The target was a phage protein from Erwinia tracheiphila. Its site combined a stretch of beta strands with an adjoining helical surface, presenting hydrophobic side chains bordered by charged and polar ones.

Target sequence: MPAKLLMKEILQVTPDSKAELVIWEVDPAVKTSNHKYKYRLAYIVSNTCVVRYDNEAGKGDHKHIGDTEVKTIFTTVQQLLKDFWTDVKIFQR

Starting antibody Fv: VH: QVQLVESGGGLIQPGGSLRLSCAVSGFTLSLVTMTWVRQAPGKGLEWVSVIDTDGNTNYADSVVGRFTISRDNSKNTLYLQMNSLRAEDTAVYYCASSFDFYSGSLHFFYWGQGTLVTVSS VL: DIQMTQSPSTLSASVGDRVTITCRASQSSNTKVAWYQQKPGKAPKLLIYDTNILHSGVPSRFSGSGSGTEFTLTISSLQPDDFATYYCQQSDSSRRVTFGQGTKVDIK

Binder residues are marked HC (heavy chain) or LC (light chain), and unmarked residues belong to the target. Numbering runs sequentially along each chain and follows no antibody scheme. All structures and binding outcomes described here were computed, and none was measured.

In the starting complex, HC T28 paired with the backbone of L6, HC L31 lay between the strands and the helix, and HC D54 formed a salt bridge with K82. CDR-H3 spanned the surface from M7, E9 and L11 to W85 and Q92, while the light chain met the strand around Q12. A script chose the edits, and each variant was compared with the current lead.

In round 1, the HC Y102->P edit to the starting design was predicted to boost binding. The CDR-H3 tyrosine had rested against V13, W85, K89 and Q92, with a hydrogen bond to Q92. Proline gave up Q92 but kept the other partners. Elsewhere, HC S30 gained a hydrogen bond to Q78, and LC I53 shifted from P15 to V13. A compact ring that restrains the loop may have suited this largely nonpolar patch. The variant became the current lead.

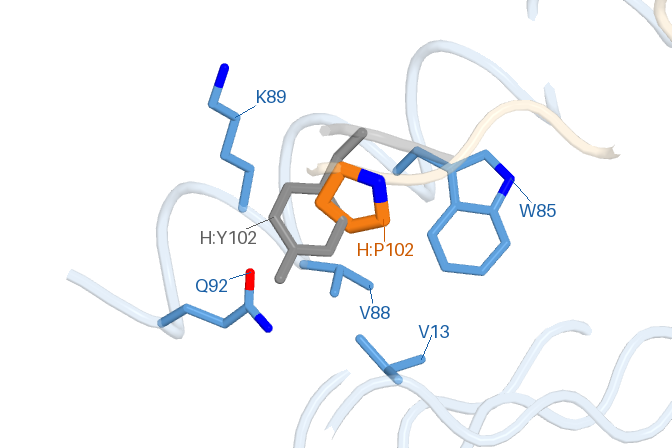
HC Y102->P is shown with the old side chain in gray, the new one in orange, and target residues V13, W85, V88, K89 and Q92 in blue. Throughout, dashed lines are the polar contacts of just the one model drawn; some don't hold up in repeat predictions, and the text doesn't count them.

Round 2 tested HC D100->P, and the computed verdict was destabilizing for binding. The backbone of this CDR-H3 residue was hydrogen bonded to W85. Proline preserved that bond and added packing against the tryptophan, so the contacts did not explain the loss. The edit was dropped.

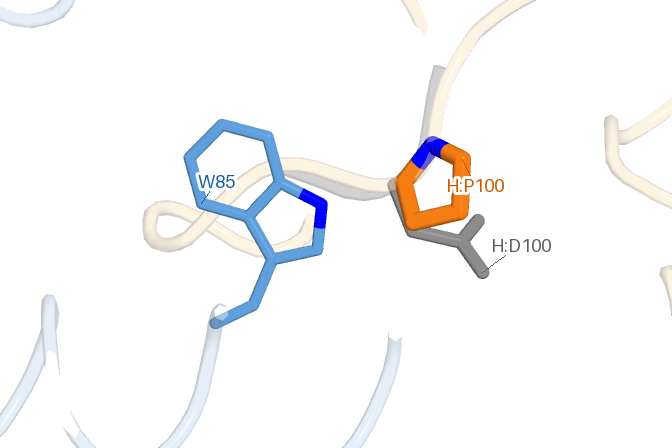
HC D100->P is shown beside target residue W85.

According to the model, HC D54->A in round 3 likely diminished binding. The CDR-H2 aspartate had paired with K82 on the helix, whereas alanine found no stable partner. The bond from HC S30 to Q78 also disappeared, and LC I53 moved from V13 back to P15. Removing the negative charge opposite the lysine was the simplest explanation, and aspartate was retained.

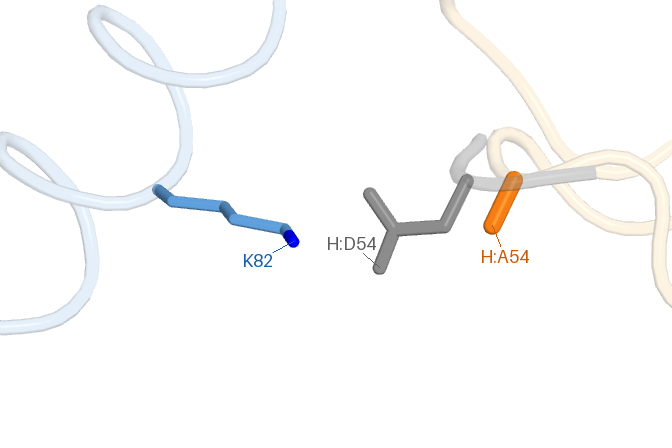
HC D54->A is shown opposite target residue K82.

Introduced into the current lead in round 4, HC L31->V + HC P102->G was predicted to impair binding severely. The CDR-H1 leucine had bridged L6 and M7 on the strand to V77, Q78 and L81 on the helix, and the proline had covered V13, W85 and K89. The variant could not be placed reliably on the target. Valine has less reach and glycine loosens a loop, so either could have contributed. Neither was kept.

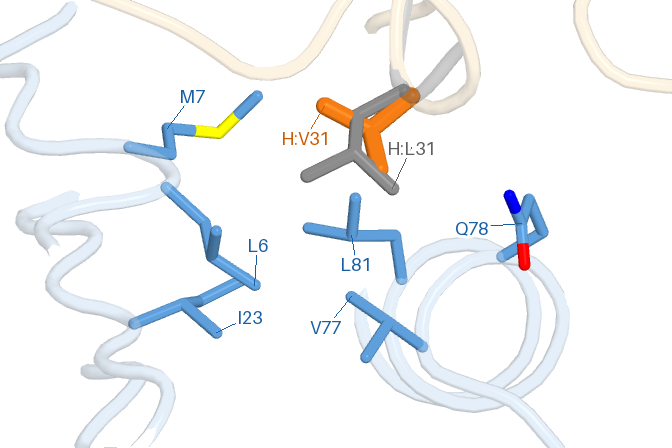
HC L31->V is overlaid on the earlier pose among target residues L6, M7, I23, V77, Q78 and L81.

For HC T53->I in round 5, the computed verdict was essentially neutral for binding. Threonine at this CDR-H2 position had only grazed Q78 and K82, and isoleucine packed against both. Extra nonpolar contact with these flexible, polar side chains apparently offered little, and the current lead was unchanged.

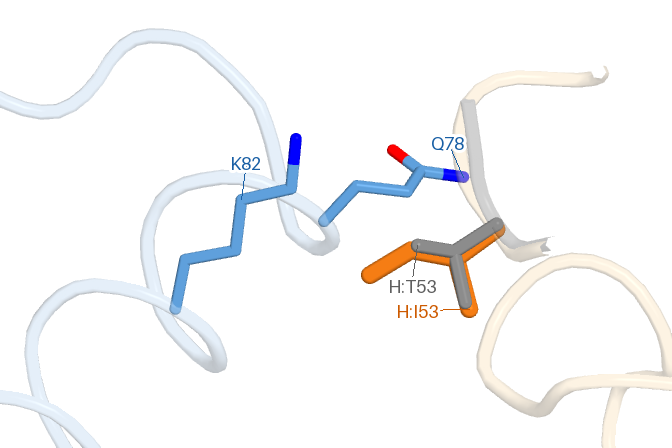
HC T53->I is shown with target residues Q78 and K82.

The model indicated that HC D100->S + HC Y110->D, in round 6, likely weakened binding greatly. HC D100 had made its backbone bond to W85, and HC Y110, also in CDR-H3, had both packed against E9 and hydrogen bonded to it. No dependable bound arrangement emerged after the edits. A short acidic side chain could have lost that packing and repelled E9, although the serine's share could not be separated. The pair was discarded.

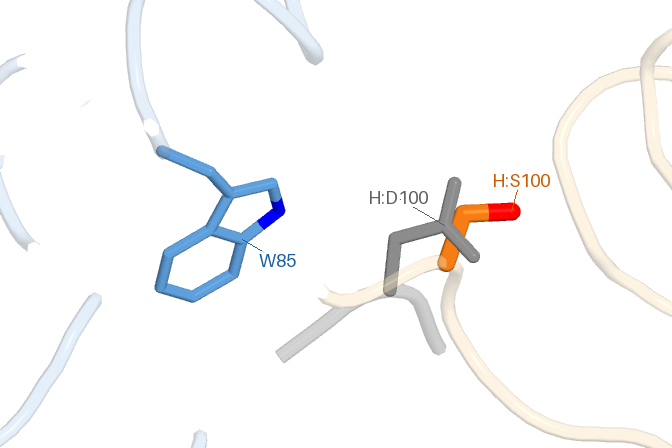
HC D100->S is shown next to target residue W85.

Swapped into the current lead in round 7, HC T28->S improved predicted binding. Both threonine and serine at this CDR-H1 position packed against L6 and made a backbone-to-backbone hydrogen bond with it. Removing the beta branch may have eased the fit along the strand, but the unchanged contacts gave no clear reason. Serine was carried forward alongside HC P102.

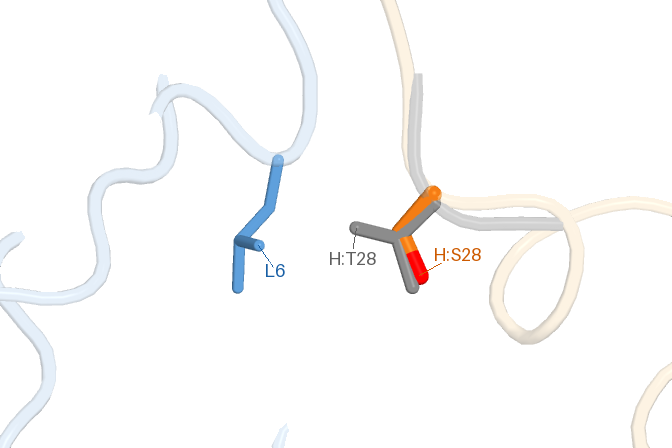
HC T28->S is shown against target residue L6.

Round 8 combined HC L31->S + HC F99->V, which was computed to be strongly destabilizing for binding. The leucine had joined strand to helix, and the CDR-H3 phenylalanine had lain across M7, E9 and L11. With both shortened, the binder's position became uncertain. Loss of nonpolar bulk around their shared partner M7 was a plausible cause, though neither edit was isolated. Both original residues stayed.

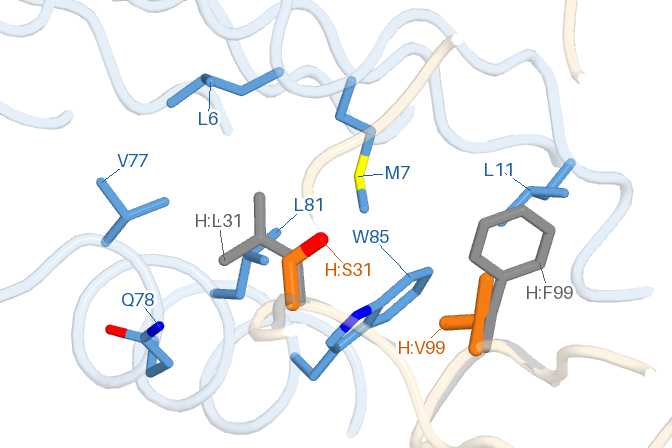
HC L31->S + HC F99->V is overlaid on the earlier pose with target residues L6, M7, L11, V77, Q78, L81 and W85.

By the model's account, HC Y110->E in round 9 likely reduced binding sharply. Tyrosine had offered E9 a ring to lie against and a hydrogen bond, while the glutamate variant yielded no convincing complex and was rejected. This single edit exposed the sensitivity of the position. Together with round 6, it suggested that an acid was a poor neighbor for E9, whether through repulsion, loss of the tyrosine contacts or both.

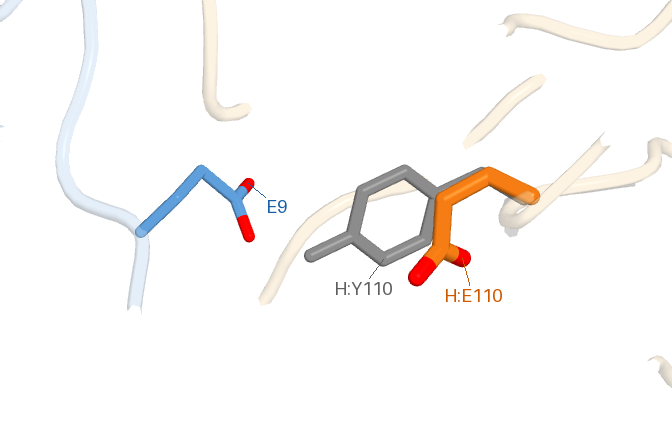
HC Y110->E is shown facing target residue E9.

Applied in round 10, HC L31->Q + LC D50->S greatly impaired modelled binding. The leucine had been seated among L6, M7, V77, Q78 and L81, whereas the CDR-L2 aspartate had merely brushed V13. The new geometry was too uncertain to interpret, and the variant was set aside. A polar amide in a largely hydrophobic recess seemed the likelier problem, but the light-chain edit could not be excluded.

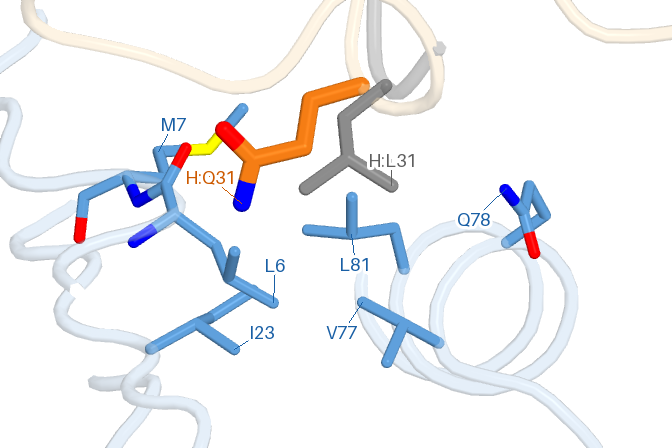
HC L31->Q is superimposed on the earlier pose amid target residues L6, M7, I23, V77, Q78 and L81.

The edits in round 11 were HC S28->T + HC F109->Y, and the predicted verdict was strongly destabilizing for binding. Threonine kept the backbone bond to L6, but neither it nor HC L31 still packed against that residue. In CDR-H3, tyrosine contacted L11 as phenylalanine had, while LC I53 exchanged V13 for P15. Reversing round 7 probably explained part of the decline, and its size hinted that a hydroxyl near L11 was also unfavorable. Neither edit was adopted.

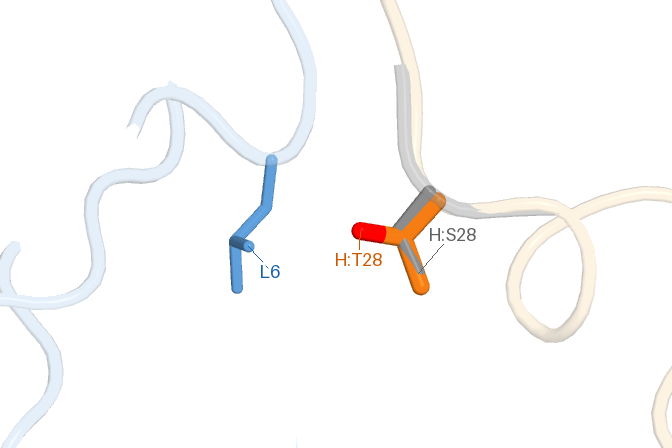
HC S28->T is shown alongside target residue L6.

From the model's assessment, LC Y49->H + LC I53->K in round 12 likely diminished binding by a wide margin. The framework tyrosine had packed against Q12 and hydrogen bonded to its backbone, and the CDR-L2 isoleucine had lain along Q12, V13 and T14. The variant had no well-defined placement and was not kept. Histidine may have been too short for the bond, or lysine a poor substitute for compact nonpolar packing.

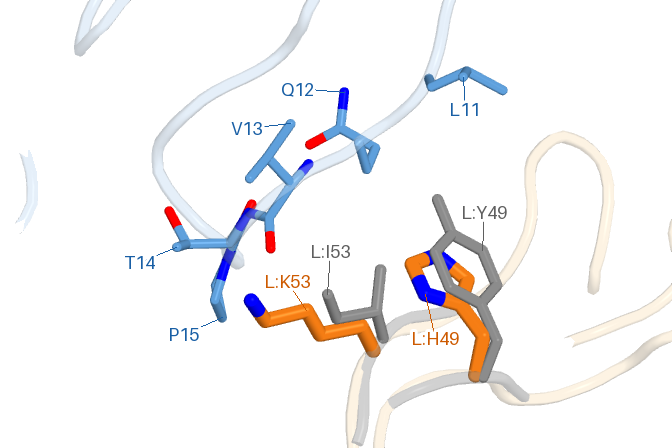
LC Y49->H + LC I53->K is overlaid on the earlier pose along target residues L11, Q12, V13, T14 and P15.

Placed in the current lead in round 13, HC F101->Y + HC P102->Y lowered predicted binding. HC F101 had contacted L11, but its replacement turned to L81, K82 and W85 on the helix. HC P102 had contacted W85 and K89 in this lead, whereas tyrosine packed against Q12, V13 and W85 and hydrogen bonded to the backbones of Q12 and V13. Meanwhile, HC D100 lost its bond to W85, and LC I53 lost V13. The rearrangement seemingly cost more than the new bonds returned, and the current lead stood.

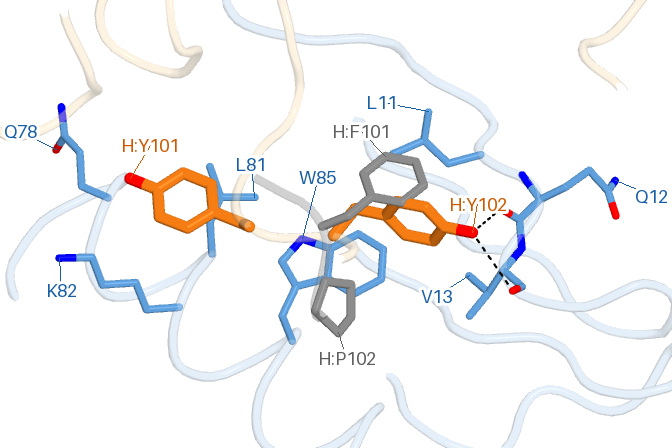
HC F101->Y + HC P102->Y is shown with the old binder overlaid on the new pose, near target residues L11, Q12, V13, Q78, L81, K82 and W85.

Round 14 examined HC D54->R, with a computed verdict of destabilizing for binding. The salt bridge gave way to a positive charge close to K82, and a contact gained between HC F101 and W85 evidently did not compensate. Since alanine had also been unfavorable, the shared cause was probably loss of the ion pair. Aspartate again remained.

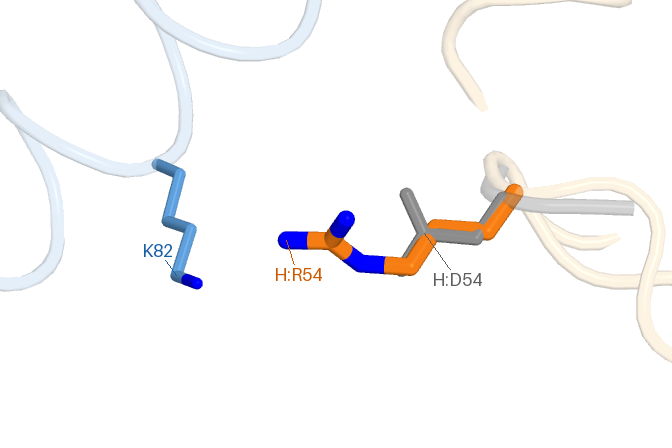
HC D54->R is shown near target residue K82.

According to the model, HC F27->L + HC F101->R in round 15 likely enhanced binding. In CDR-H1, phenylalanine had scarcely reached L6, whereas leucine packed against M7. In CDR-H3, arginine gave up the phenylalanine's contact with L11 and only skimmed W85, while HC P102 regained V13. A closer fit at M7 or a resettled CDR-H3 could have been responsible, so neither edit could be credited alone. Both entered the current lead.

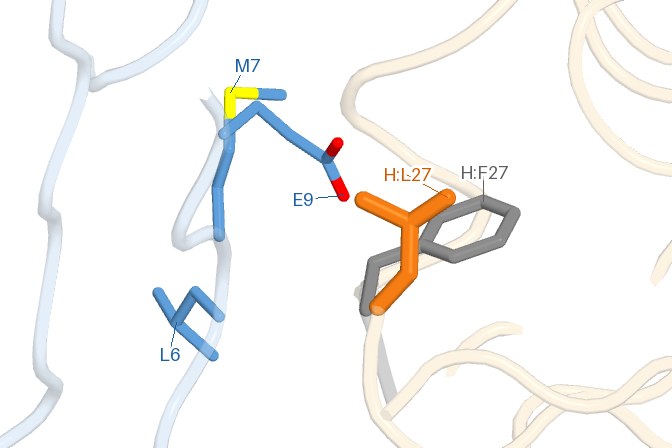
HC F27->L is shown with target residues L6, M7 and E9.

Swapped in during round 16, LC I53->G was predicted to impair binding. Isoleucine had packed against Q12 and V13, and glycine retained only a faint contact with Q12. HC R101 gained L11, but HC P102 lost V13. Reduced coverage of the strand around V13 probably accounted for the decline, and isoleucine was kept.

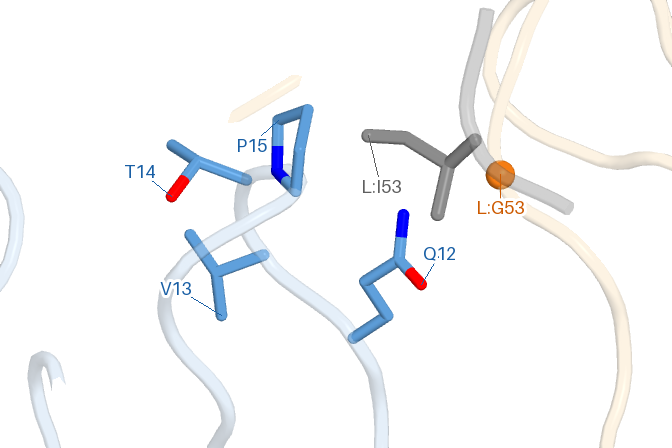
LC I53->G is shown beside target residues Q12, V13, T14 and P15.

The best design overall came from round 15. It carried HC F27->L + HC T28->S + HC F101->R + HC Y102->P and was predicted to bind far better than the starting Fv.

Final sequence: VH: QVQLVESGGGLIQPGGSLRLSCAVSGLSLSLVTMTWVRQAPGKGLEWVSVIDTDGNTNYADSVVGRFTISRDNSKNTLYLQMNSLRAEDTAVYYCASSFDRPSGSLHFFYWGQGTLVTVSS VL: DIQMTQSPSTLSASVGDRVTITCRASQSSNTKVAWYQQKPGKAPKLLIYDTNILHSGVPSRFSGSGSGTEFTLTISSLQPDDFATYYCQQSDSSRRVTFGQGTKVDIK

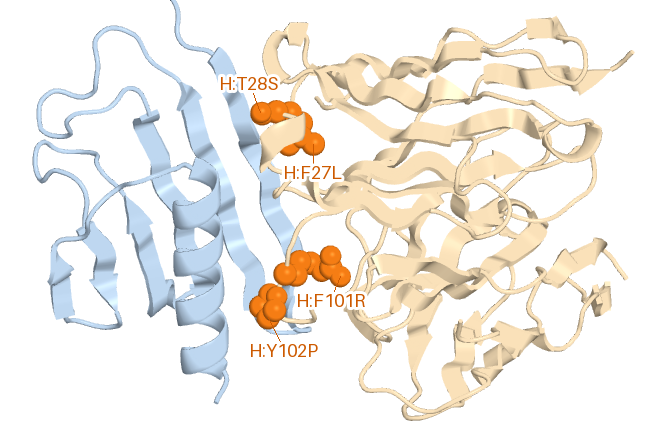
The final complex is shown with the target in pale blue, the binder in pale orange, and the side chains that differ from the start as orange spheres.

Overall, the predictions favored a binder that covered the nonpolar surface between strands and helix while satisfying the polar groups around it. In CDR-H1, this meant a small serine at HC 28 pairing with the L6 backbone and a leucine at HC 31 reaching both strand and helix, although HC 31 was only edited in combination. An acid was preferred at HC 54, opposite K82. In CDR-H3, the favored arrangement had proline at HC 102 against V13 and W85, tyrosine at HC 110 against E9, and the HC D100 backbone bonded to W85. Isoleucine at LC 53 covered Q12 and V13. Support for phenylalanines at HC 99 and HC 109 over L11, tyrosine at LC 49 beside Q12, and HC L27 with HC R101 came only from paired edits.

The predictions argued against an acid facing E9, alanine or a positive charge at HC 54, proline at HC 100 and removal of the LC 53 side chain. Less directly, they disfavored smaller or more polar residues at HC 31. Added packing alone, as at HC 53 and HC 100, was not enough to raise expected binding.